# A nanobody against a tetratricopeptide repeat protein

The target, a tetratricopeptide repeat protein from Actinomycetes (possibly a single domain): SAGNLGRAIPLFEQTLTDRVRVLGADHPDTLNSRNNLAGAYESAGNLGRAIPLYEQTLTDTERVLGSGHPIIAVLRANLERARSTSDPNAG

The starting binder, a nanobody: EVKLVESGGGLVQPGGSLRLSCAASGGSLGTHGSGWYRQTPGKQRDLVADIMVAGLRLYGDSVKGRFTISRDNTKNTVYLQMNSLKPEDTAVYYCARDGIDEEDPGGEEYYYWGQGTQVTVSS

The two are predicted to dock like this:
Amino acid sequence: SAGNLGRAIPLFEQTLTDRVRVLGADHPDTLNSRNNLAGAYESAGNLGRAIPLYEQTLTDTERVLGSGHPIIAVLRANLERARSTSDPNAG
Amino acid sequence: EVKLVESGGGLVQPGGSLRLSCAASGGSLGTHGSGWYRQTPGKQRDLVADIMVAGLRLYGDSVKGRFTISRDNTKNTVYLQMNSLKPEDTAVYYCARDGIDEEDPGGEEYYYWGQGTQVTVSS
Repeated sequence: SAGNLGRAIPLFEQTLTDRVRVLGADHPDTLNSRNNLAGAYESAGNLGRAIPLYEQTLTDTERVLGSGHPIIAVLRANLERARSTSDPNAG
Repeated sequence: EVKLVESGGGLVQPGGSLRLSCAASGGSLGTHGSGWYRQTPGKQRDLVADIMVAGLRLYGDSVKGRFTISRDNTKNTVYLQMNSLKPEDTAVYYCARDGIDEEDPGGEEYYYWGQGTQVTVSS
């Protein structure tokens, strides 16, 4: 099995790169790939990248797809979880 | 072995601009995340800016709108354009490149660091 999260992150990054090239930056599948990559960073303990990536993706998804899009609820839940895990005192 | 060499730091007045450069050798910046962190005495290194393999750019809250990160893969160099500098931007700025898929995956966000370059914003 792939017990090394470091190896998984490059694969998520490649997927995002391919989605941007093929589908464009604003495509829902591309935005979902950004969410997946943020999740991979979070699972690896890299909250310093995970949180800003969730935040930026949420902003872009709301702007492009609207606040009612199903990905929005997922992104909000992920961001809230990541913030709670990293530092309860962060404002 | 990846080596990172920063340049472009110095003394600048509030409101001024600086451009930092980080040239890499021994490994590609374009295949990994790379970026800039800064540190003041007695504090942990803070994220300033990060550019991902896919080109997406991430910024710390205190520099958003004032700093711009970019990467030139043909020169294996990452840049930080710093505008509207404030005294609180005074710090040692470190270039970093992750090593997530290296033999030692590490527990740290970044595995390779430069020596750092001092930026001082003072009148």

The site was a largely helical surface where target Leu16, Leu37, Tyr41, Pro52 and Leu53 offered hydrophobic packing among the charged Glu13, Arg34 and Arg49. The binder met it mainly with its CDR2 and CDR3 loops. Residues are numbered sequentially along each chain, not by an antibody scheme.

Nothing was measured, and every structure and outcome here was computed by a prediction model. Each trial edited the best design so far, called the parent sequence, and was compared with it. Edits were carried forward only where stated.

## The CDR2 patch and the CDR3 edge

Trial 1 combined D50E and V53P in CDR2. Binder Asp50 had formed a salt bridge with target Arg49, and Val53 had rested against target Glu13. Once these edits were introduced, the nanobody was predicted to bind neither more tightly nor more weakly. Glu50 kept the bridge, suggesting that a longer acid could serve here. Pro53 only grazed target Thr17, while binder Met52 lost target Leu37 and binder Ile100 lost target Gly6.

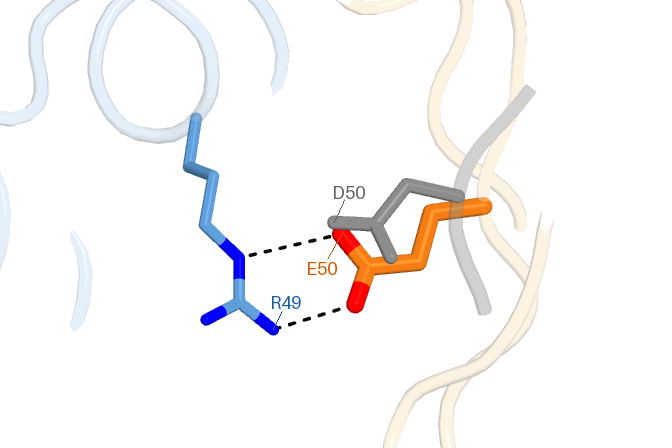
D50E beside target Arg49, with the old side chain gray, the new one orange and the target blue. Dashes in these pictures mark polar contacts in a single prediction; the text counts only contacts that most of the models share.

Trial 2 made D101F in CDR3, where Asp101 had lain against target Pro10. With this edit, predicted binding suffered. The variant could not be placed reliably on the target, so its contacts were unknown. A ring with no polar group may have been a poor match for a surface bordered by charged residues.

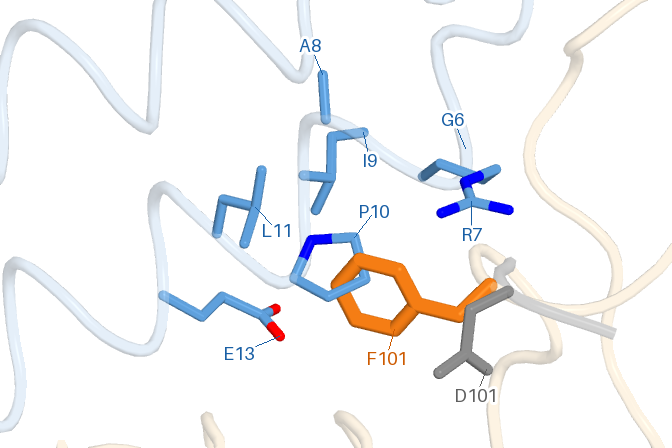
D101F overlaid on the parent pose, near target Gly6, Ile9, Pro10 and Glu13.

Trial 3 paired L56Q in CDR2 with E109I in CDR3. Leu56 had packed against target Arg34 and Gln56, while Glu109 had just brushed target Asn46. Under these edits, modelled binding was worse, and no dependable pose emerged. Glutamine may have covered the hydrocarbon stem of target Arg34 less well than leucine, but neither edit was tested alone.

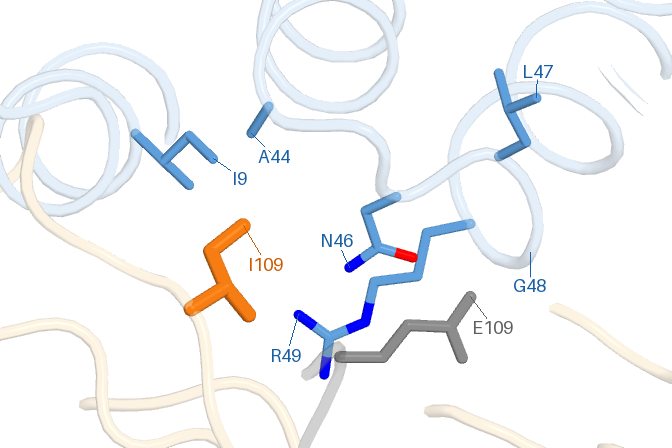
E109I overlaid on the parent pose, near target Ala44, Asn46 and Arg49.

Trial 4 brought together L56T, I100M and P105Q. Leu56 had contacted target Arg34 and Gln56; in CDR3, Ile100 had met target Gly6 and Ile9, and Pro105 had no regular partner. Once all three were introduced, the nanobody became a weaker binder in the prediction, with an uncertain placement. A polar residue at binder position 56 was again a possible cause.

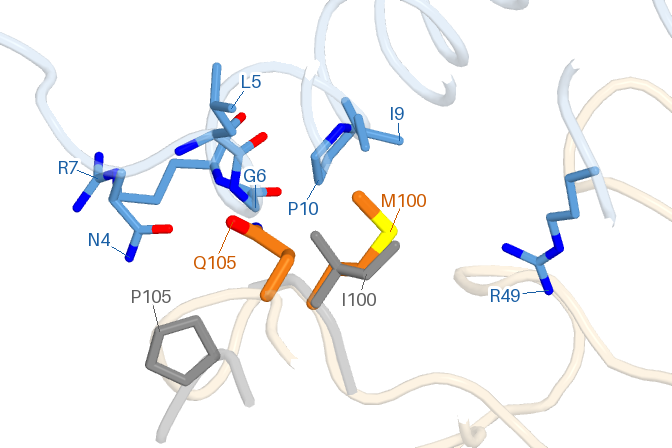
I100M and P105Q overlaid on the parent pose, near target Gly6, Ile9 and Pro10.

Trial 5 made M52Y and V53L in CDR2. Met52 had nestled against target Leu37, Tyr41 and Leu53, and Val53 against target Glu13. For this pair, computed binding suffered. The complex was unresolved, although two enlarged neighbours could plausibly have crowded the target's helices.

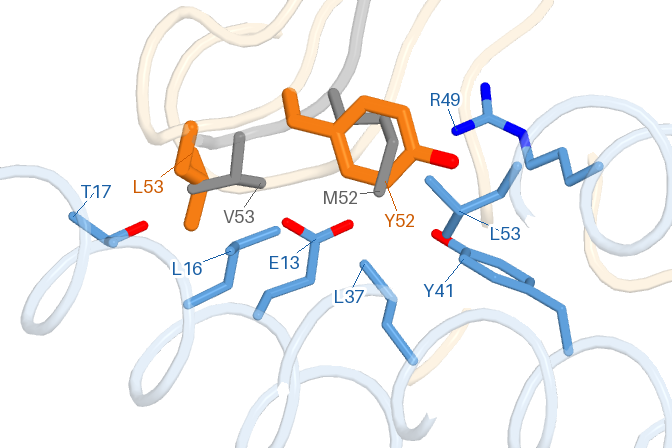
M52Y and V53L among target Glu13, Leu37, Tyr41 and Leu53.

Trial 6 combined V53A and E109L. Val53 had leaned on target Glu13, and Glu109 had scarcely reached target Asn46. Under these edits, predicted binding was better, and both entered the parent sequence. Leu109 packed against target Tyr41, Ala53 lightly touched target Thr17, and binder Ile100 lost target Gly6. Laying leucine against an aromatic ring was a plausible gain, though the smaller residue at binder position 53 may also have helped.

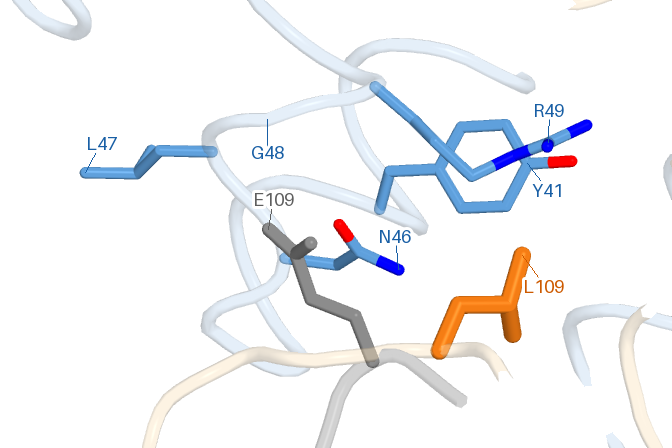
E109L near target Tyr41, Asn46 and Arg49.

## Around target Arg49 and Leu53

Trial 7 joined D50E to the CDR3 edits E103L and G107T. Asp50 had paired with target Arg49, whereas Glu103 and Gly107 had no lasting contacts. Once these edits were introduced, the nanobody was expected to bind more weakly, and its position became unclear. Since Glu50 had kept the salt bridge in trial 1, suspicion fell more on the CDR3 edits.

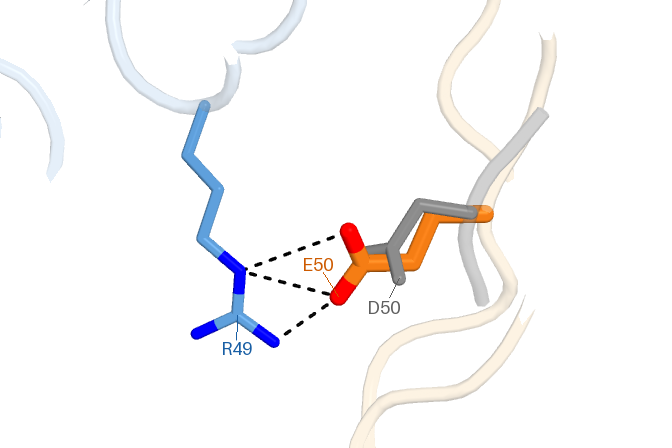
D50E beside target Arg49.

Trial 8 made D50L, R57N and L109Y. Asp50 had bridged to target Arg49, Arg57 in CDR2 had made a backbone hydrogen bond with target Gln56, and Leu109 had rested on target Tyr41. Here predicted binding suffered greatly, with no trustworthy pose. Leucine cannot form a salt bridge, so losing the acid was a likely contributor, although the other edits could have shared the blame.

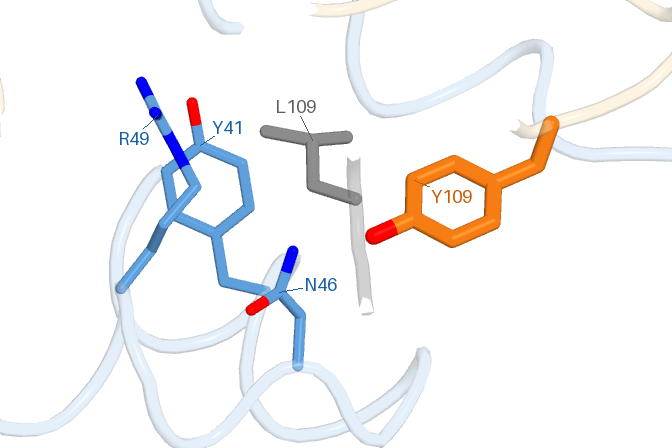
L109Y overlaid on the parent pose, near target Tyr41, Asn46 and Arg49.

Trial 9 tested L58D in CDR2, where Leu58 had covered target Pro52 and Leu53. Under this edit, modelled binding was far worse. New contacts could not be assigned, but the single edit located the loss. Burying a carboxylate against nonpolar residues strips away its water without supplying a partner, which probably explained the result.

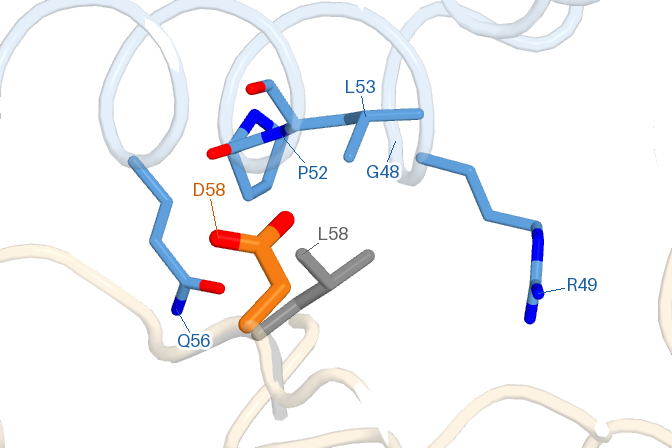
L58D overlaid on the parent pose, near target Arg49, Pro52 and Leu53.

Trial 10 combined M52F and L56G. In this parent sequence, Met52 had touched target Leu53, and Leu56 had touched target Arg34. Once the pair was introduced, the nanobody became a far weaker binder by prediction and found no settled position. Glycine removed a packing side chain and phenylalanine added a rigid ring, and either could have disturbed CDR2.

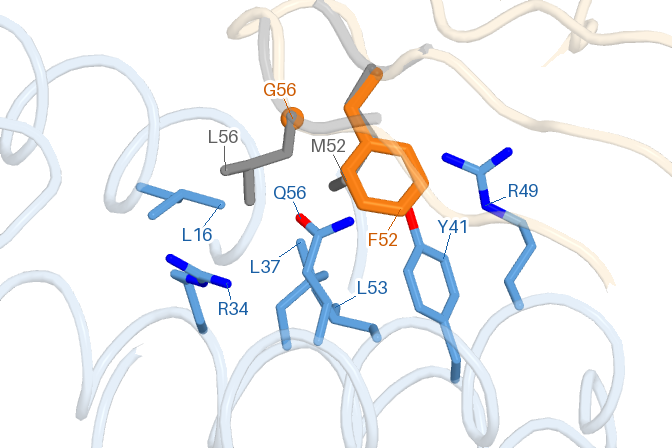
M52F and L56G overlaid on the parent pose, near target Arg34, Tyr41 and Leu53.

## The CDR3 flank and the CDR2 contacts

Trial 11 made G107S at a CDR3 position with no consistent target contact. With this edit, predicted binding was essentially unaffected. Ser107 found no partner either, although binder Asp98 came to lie against target Arg49. There was apparently room for a small neutral side chain.

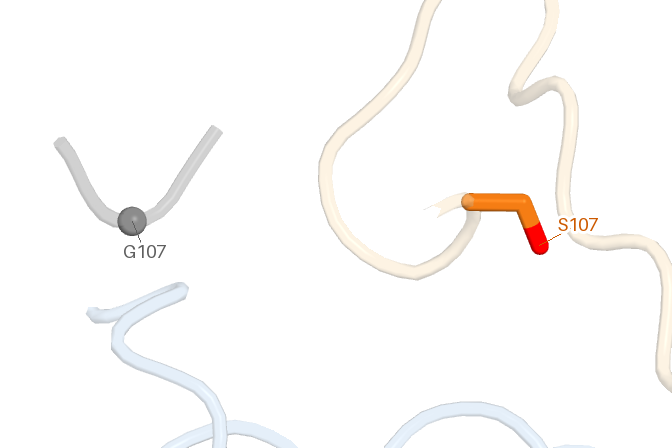
G107S with the parent overlaid on the new pose and no target residue close enough to draw.

Trial 12 made E108S next door, where Glu108 likewise had no stable contact. Under this edit, computed binding was worse. Ser108 also stayed unengaged, so the contacts did not explain the result.

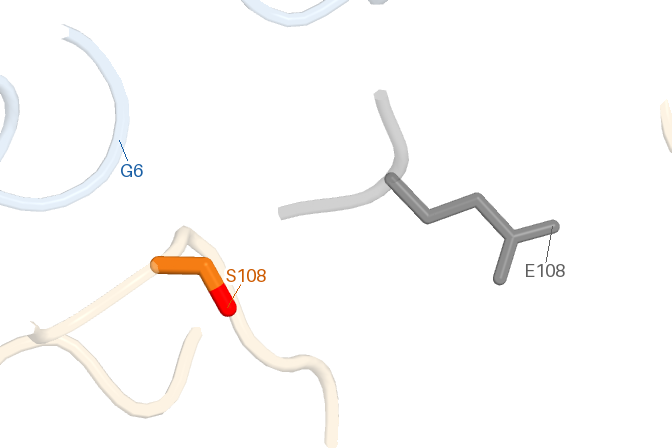
E108S near target Gly6, with the parent overlaid on the new pose.

Trial 13 tested D50Y, replacing the acid paired with target Arg49. Once it was introduced, the nanobody was predicted to be a far weaker binder, and no reliable complex emerged. Lost charge, added bulk or both were the likely cause, consistent with the tolerance of glutamate in trial 1.

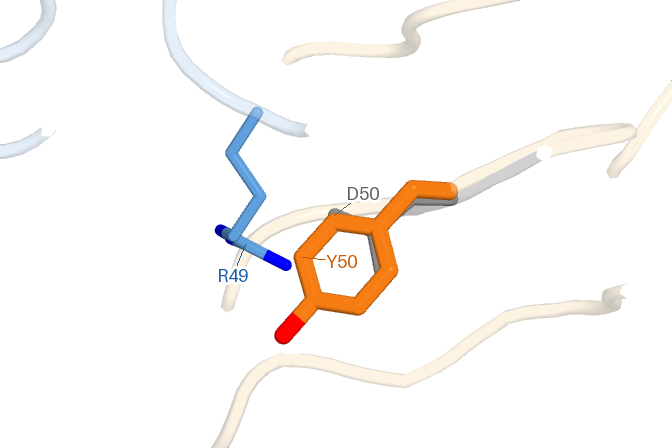
D50Y overlaid on the parent pose beside target Arg49.

Trial 14 made G107D, again at the glycine without a regular partner. In this case, modelled binding suffered. Asp107 skimmed target Ala44 and Asn46. Binder Leu58 gained packing with target Gln56, as did binder Asp98 with target Arg49, but framework Lys64 lost its salt bridge to target Glu55. As serine had been tolerated, the added charge or size may have cost more than these contacts returned.

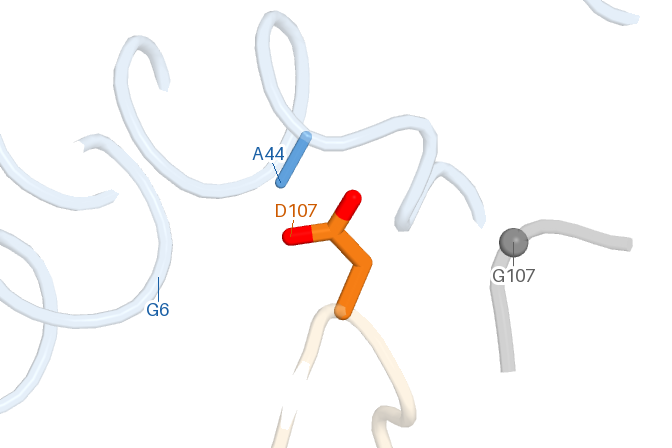
G107D near target Gly6 and Ala44, with the parent overlaid on the new pose.

Trial 15 paired G33W in CDR1 with L58D. Gly33 had grazed target Arg49, and Leu58 had sat on target Pro52 and Leu53. Under these edits, predicted binding was far worse, and the pose was undetermined. L58D alone had done comparable harm, so little could be learned about the tryptophan.

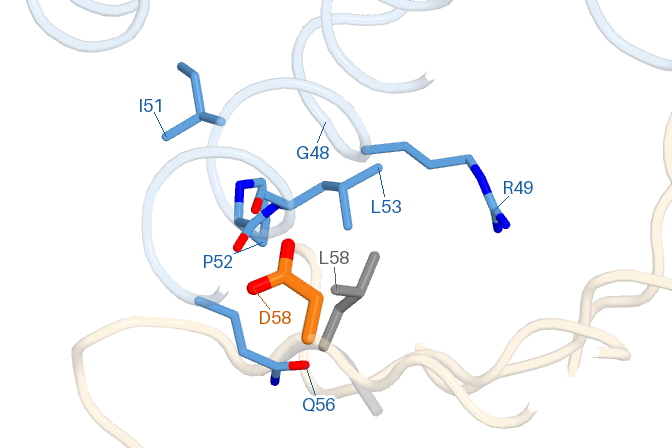
L58D overlaid on the parent pose, near target Pro52, Leu53 and Gln56.

Trial 16 combined D50Y, A54H and G107L. Asp50 had bridged to target Arg49, Ala54 in CDR2 had met target Leu16, and Gly107 had no steady partner. Once these were introduced, the nanobody was expected to bind far more weakly and could not be placed with confidence. D50Y was probably sufficient, given trial 13, and obscured any effect of the others.

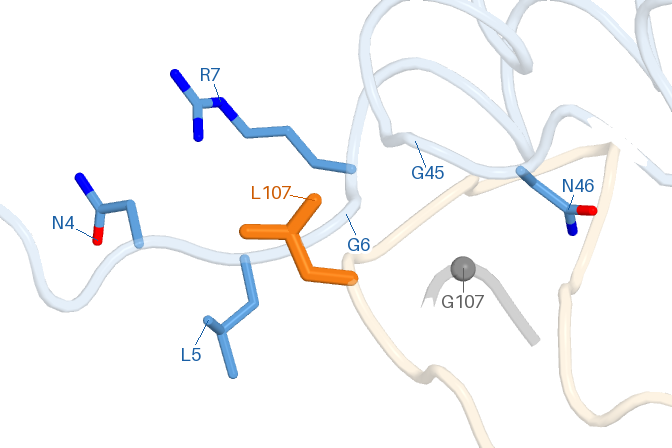
G107L overlaid on the parent pose, near target Asn4, Gly6 and Asn46.

Trial 17 made Y110S in CDR3, where Tyr110 had no persistent target contact. With this edit, predicted binding improved, and Ser110 joined the parent sequence. The serine made no steady contact itself, but binder Tyr37 gained a hydrogen bond to target Arg49. The benefit was presumably indirect, perhaps because removing the ring let nearby residues settle differently.

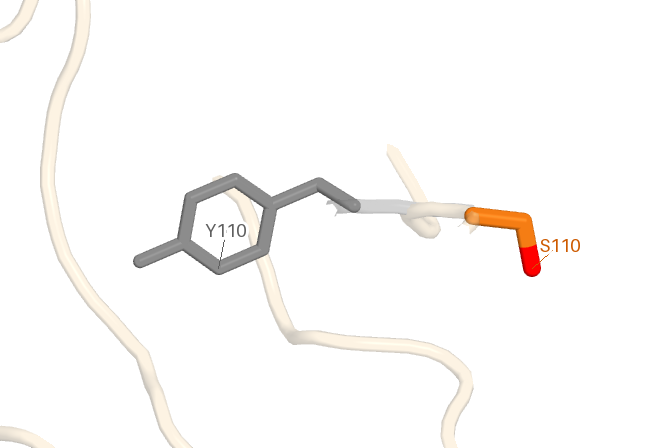
Y110S with the parent overlaid on the new pose and no target residue within drawing range.

## The surface around target Glu13 and Arg49

Trial 18 brought together G30S in CDR1, M52I and D101Y. Met52 had packed against target Leu53, while neither Gly30 nor, in this parent sequence, Asp101 had a lasting contact. Under these edits, predicted binding was far better, and all three were carried forward.

The pose shifted. Tyr101 lay across target Gly6, Ile9, Pro10 and Glu13 and hydrogen-bonded to target Glu13 and Arg49. Ile52 packed against that same arginine, while Ser30 remained unengaged. Binder Ala53 now met target Glu13 and binder Asp98 regained a salt bridge to target Arg49, but binder Tyr37 lost its hydrogen bond and binder Ile100 left target Pro10.

Tyrosine offers a ring for packing and a hydroxyl for polar partners, which may explain the contrast with phenylalanine in trial 2. However, the parent sequences differed, and no variant isolated Tyr101 from its two companion edits.

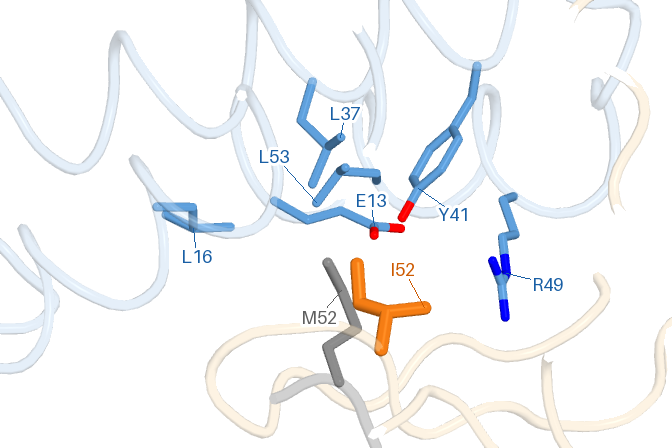
M52I among target Glu13, Tyr41, Arg49 and Leu53.

Trial 19 combined L58H and Y101H. Leu58 had packed against target Arg49, Pro52 and Leu53, and Tyr101 had covered target Gly6, Ile9 and Pro10 while linking target Glu13 and Arg49. Once both histidines were introduced, the nanobody became a far weaker binder in the model.

In a shifted pose, His58 kept only target Pro52, and His101 touched target Gly6 and Ala44 without the tyrosine's hydrogen bonds. Binder His32 gained packing with target Pro10, as did binder Asp50 with target Arg49. Binder Ala53 gained a backbone hydrogen bond with target Glu13, and binder Asp61 no longer sat close to the like charge of target Glu55. These gains apparently could not offset the losses at the edited positions, whose separate costs were unknown.

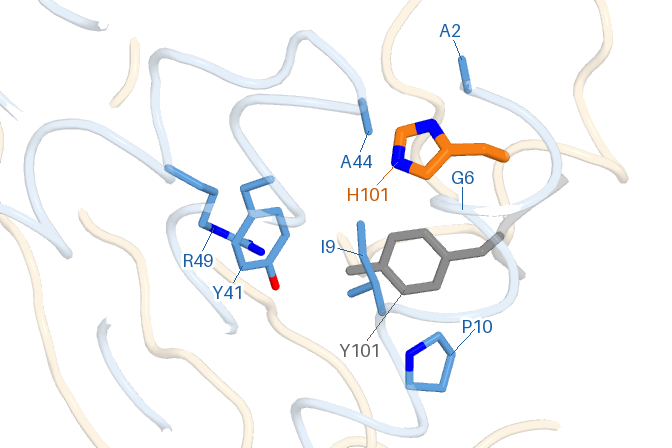
Y101H near target Gly6, Pro10, Ala44 and Arg49.

## The interface as a whole

The best design came from trial 18 and carried G30S, M52I, V53A, D101Y, E109L and Y110S. It was predicted to bind far better than the starting nanobody, with a confidently modelled interface.

Its sequence: EVKLVESGGGLVQPGGSLRLSCAASGGSLSTHGSGWYRQTPGKQRDLVADIIAAGLRLYGDSVKGRFTISRDNTKNTVYLQMNSLKPEDTAVYYCARDGIYEEDPGGELSYYWGQGTQVTVSS

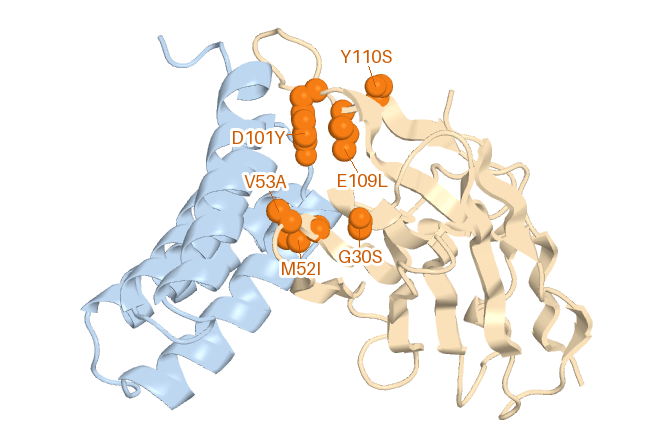
The final complex, with the target pale blue, the binder pale orange and side chains that differ from the start as orange spheres.

The predictions favored a binder that surrounded target Arg49, with acids at binder positions 50 and 98 to pair with its charge and aliphatic residues at 52 and 58 to pack against it. Binder Leu58 also covered target Pro52 and Leu53. Single edits gave the strongest support to the acid at 50 and the leucine at 58. At binder position 101, the favored design had a tyrosine that both packed on the helix around target Pro10 and hydrogen-bonded to target Glu13 and Arg49.

Around this core, the favored CDR2 had small residues at 53 and 54 facing target Glu13, Leu16, Thr17 and Val20, a leucine at 56 against target Arg34, and a backbone hydrogen bond between position 57 and target Gln56. Framework Lys64 paired with target Glu55. Despite making no steady contacts, the CDR3 flank did best with glycine or serine at 107, glutamate at 108 and serine at 110.

The predictions disfavored tyrosine at binder position 50, aspartate at 58 or 107, phenylalanine at 101 and serine at 108. On the weaker evidence of combined edits, they also argued against aromatic rings at 52, polar residues or glycine at 56, and histidines at 58 and 101.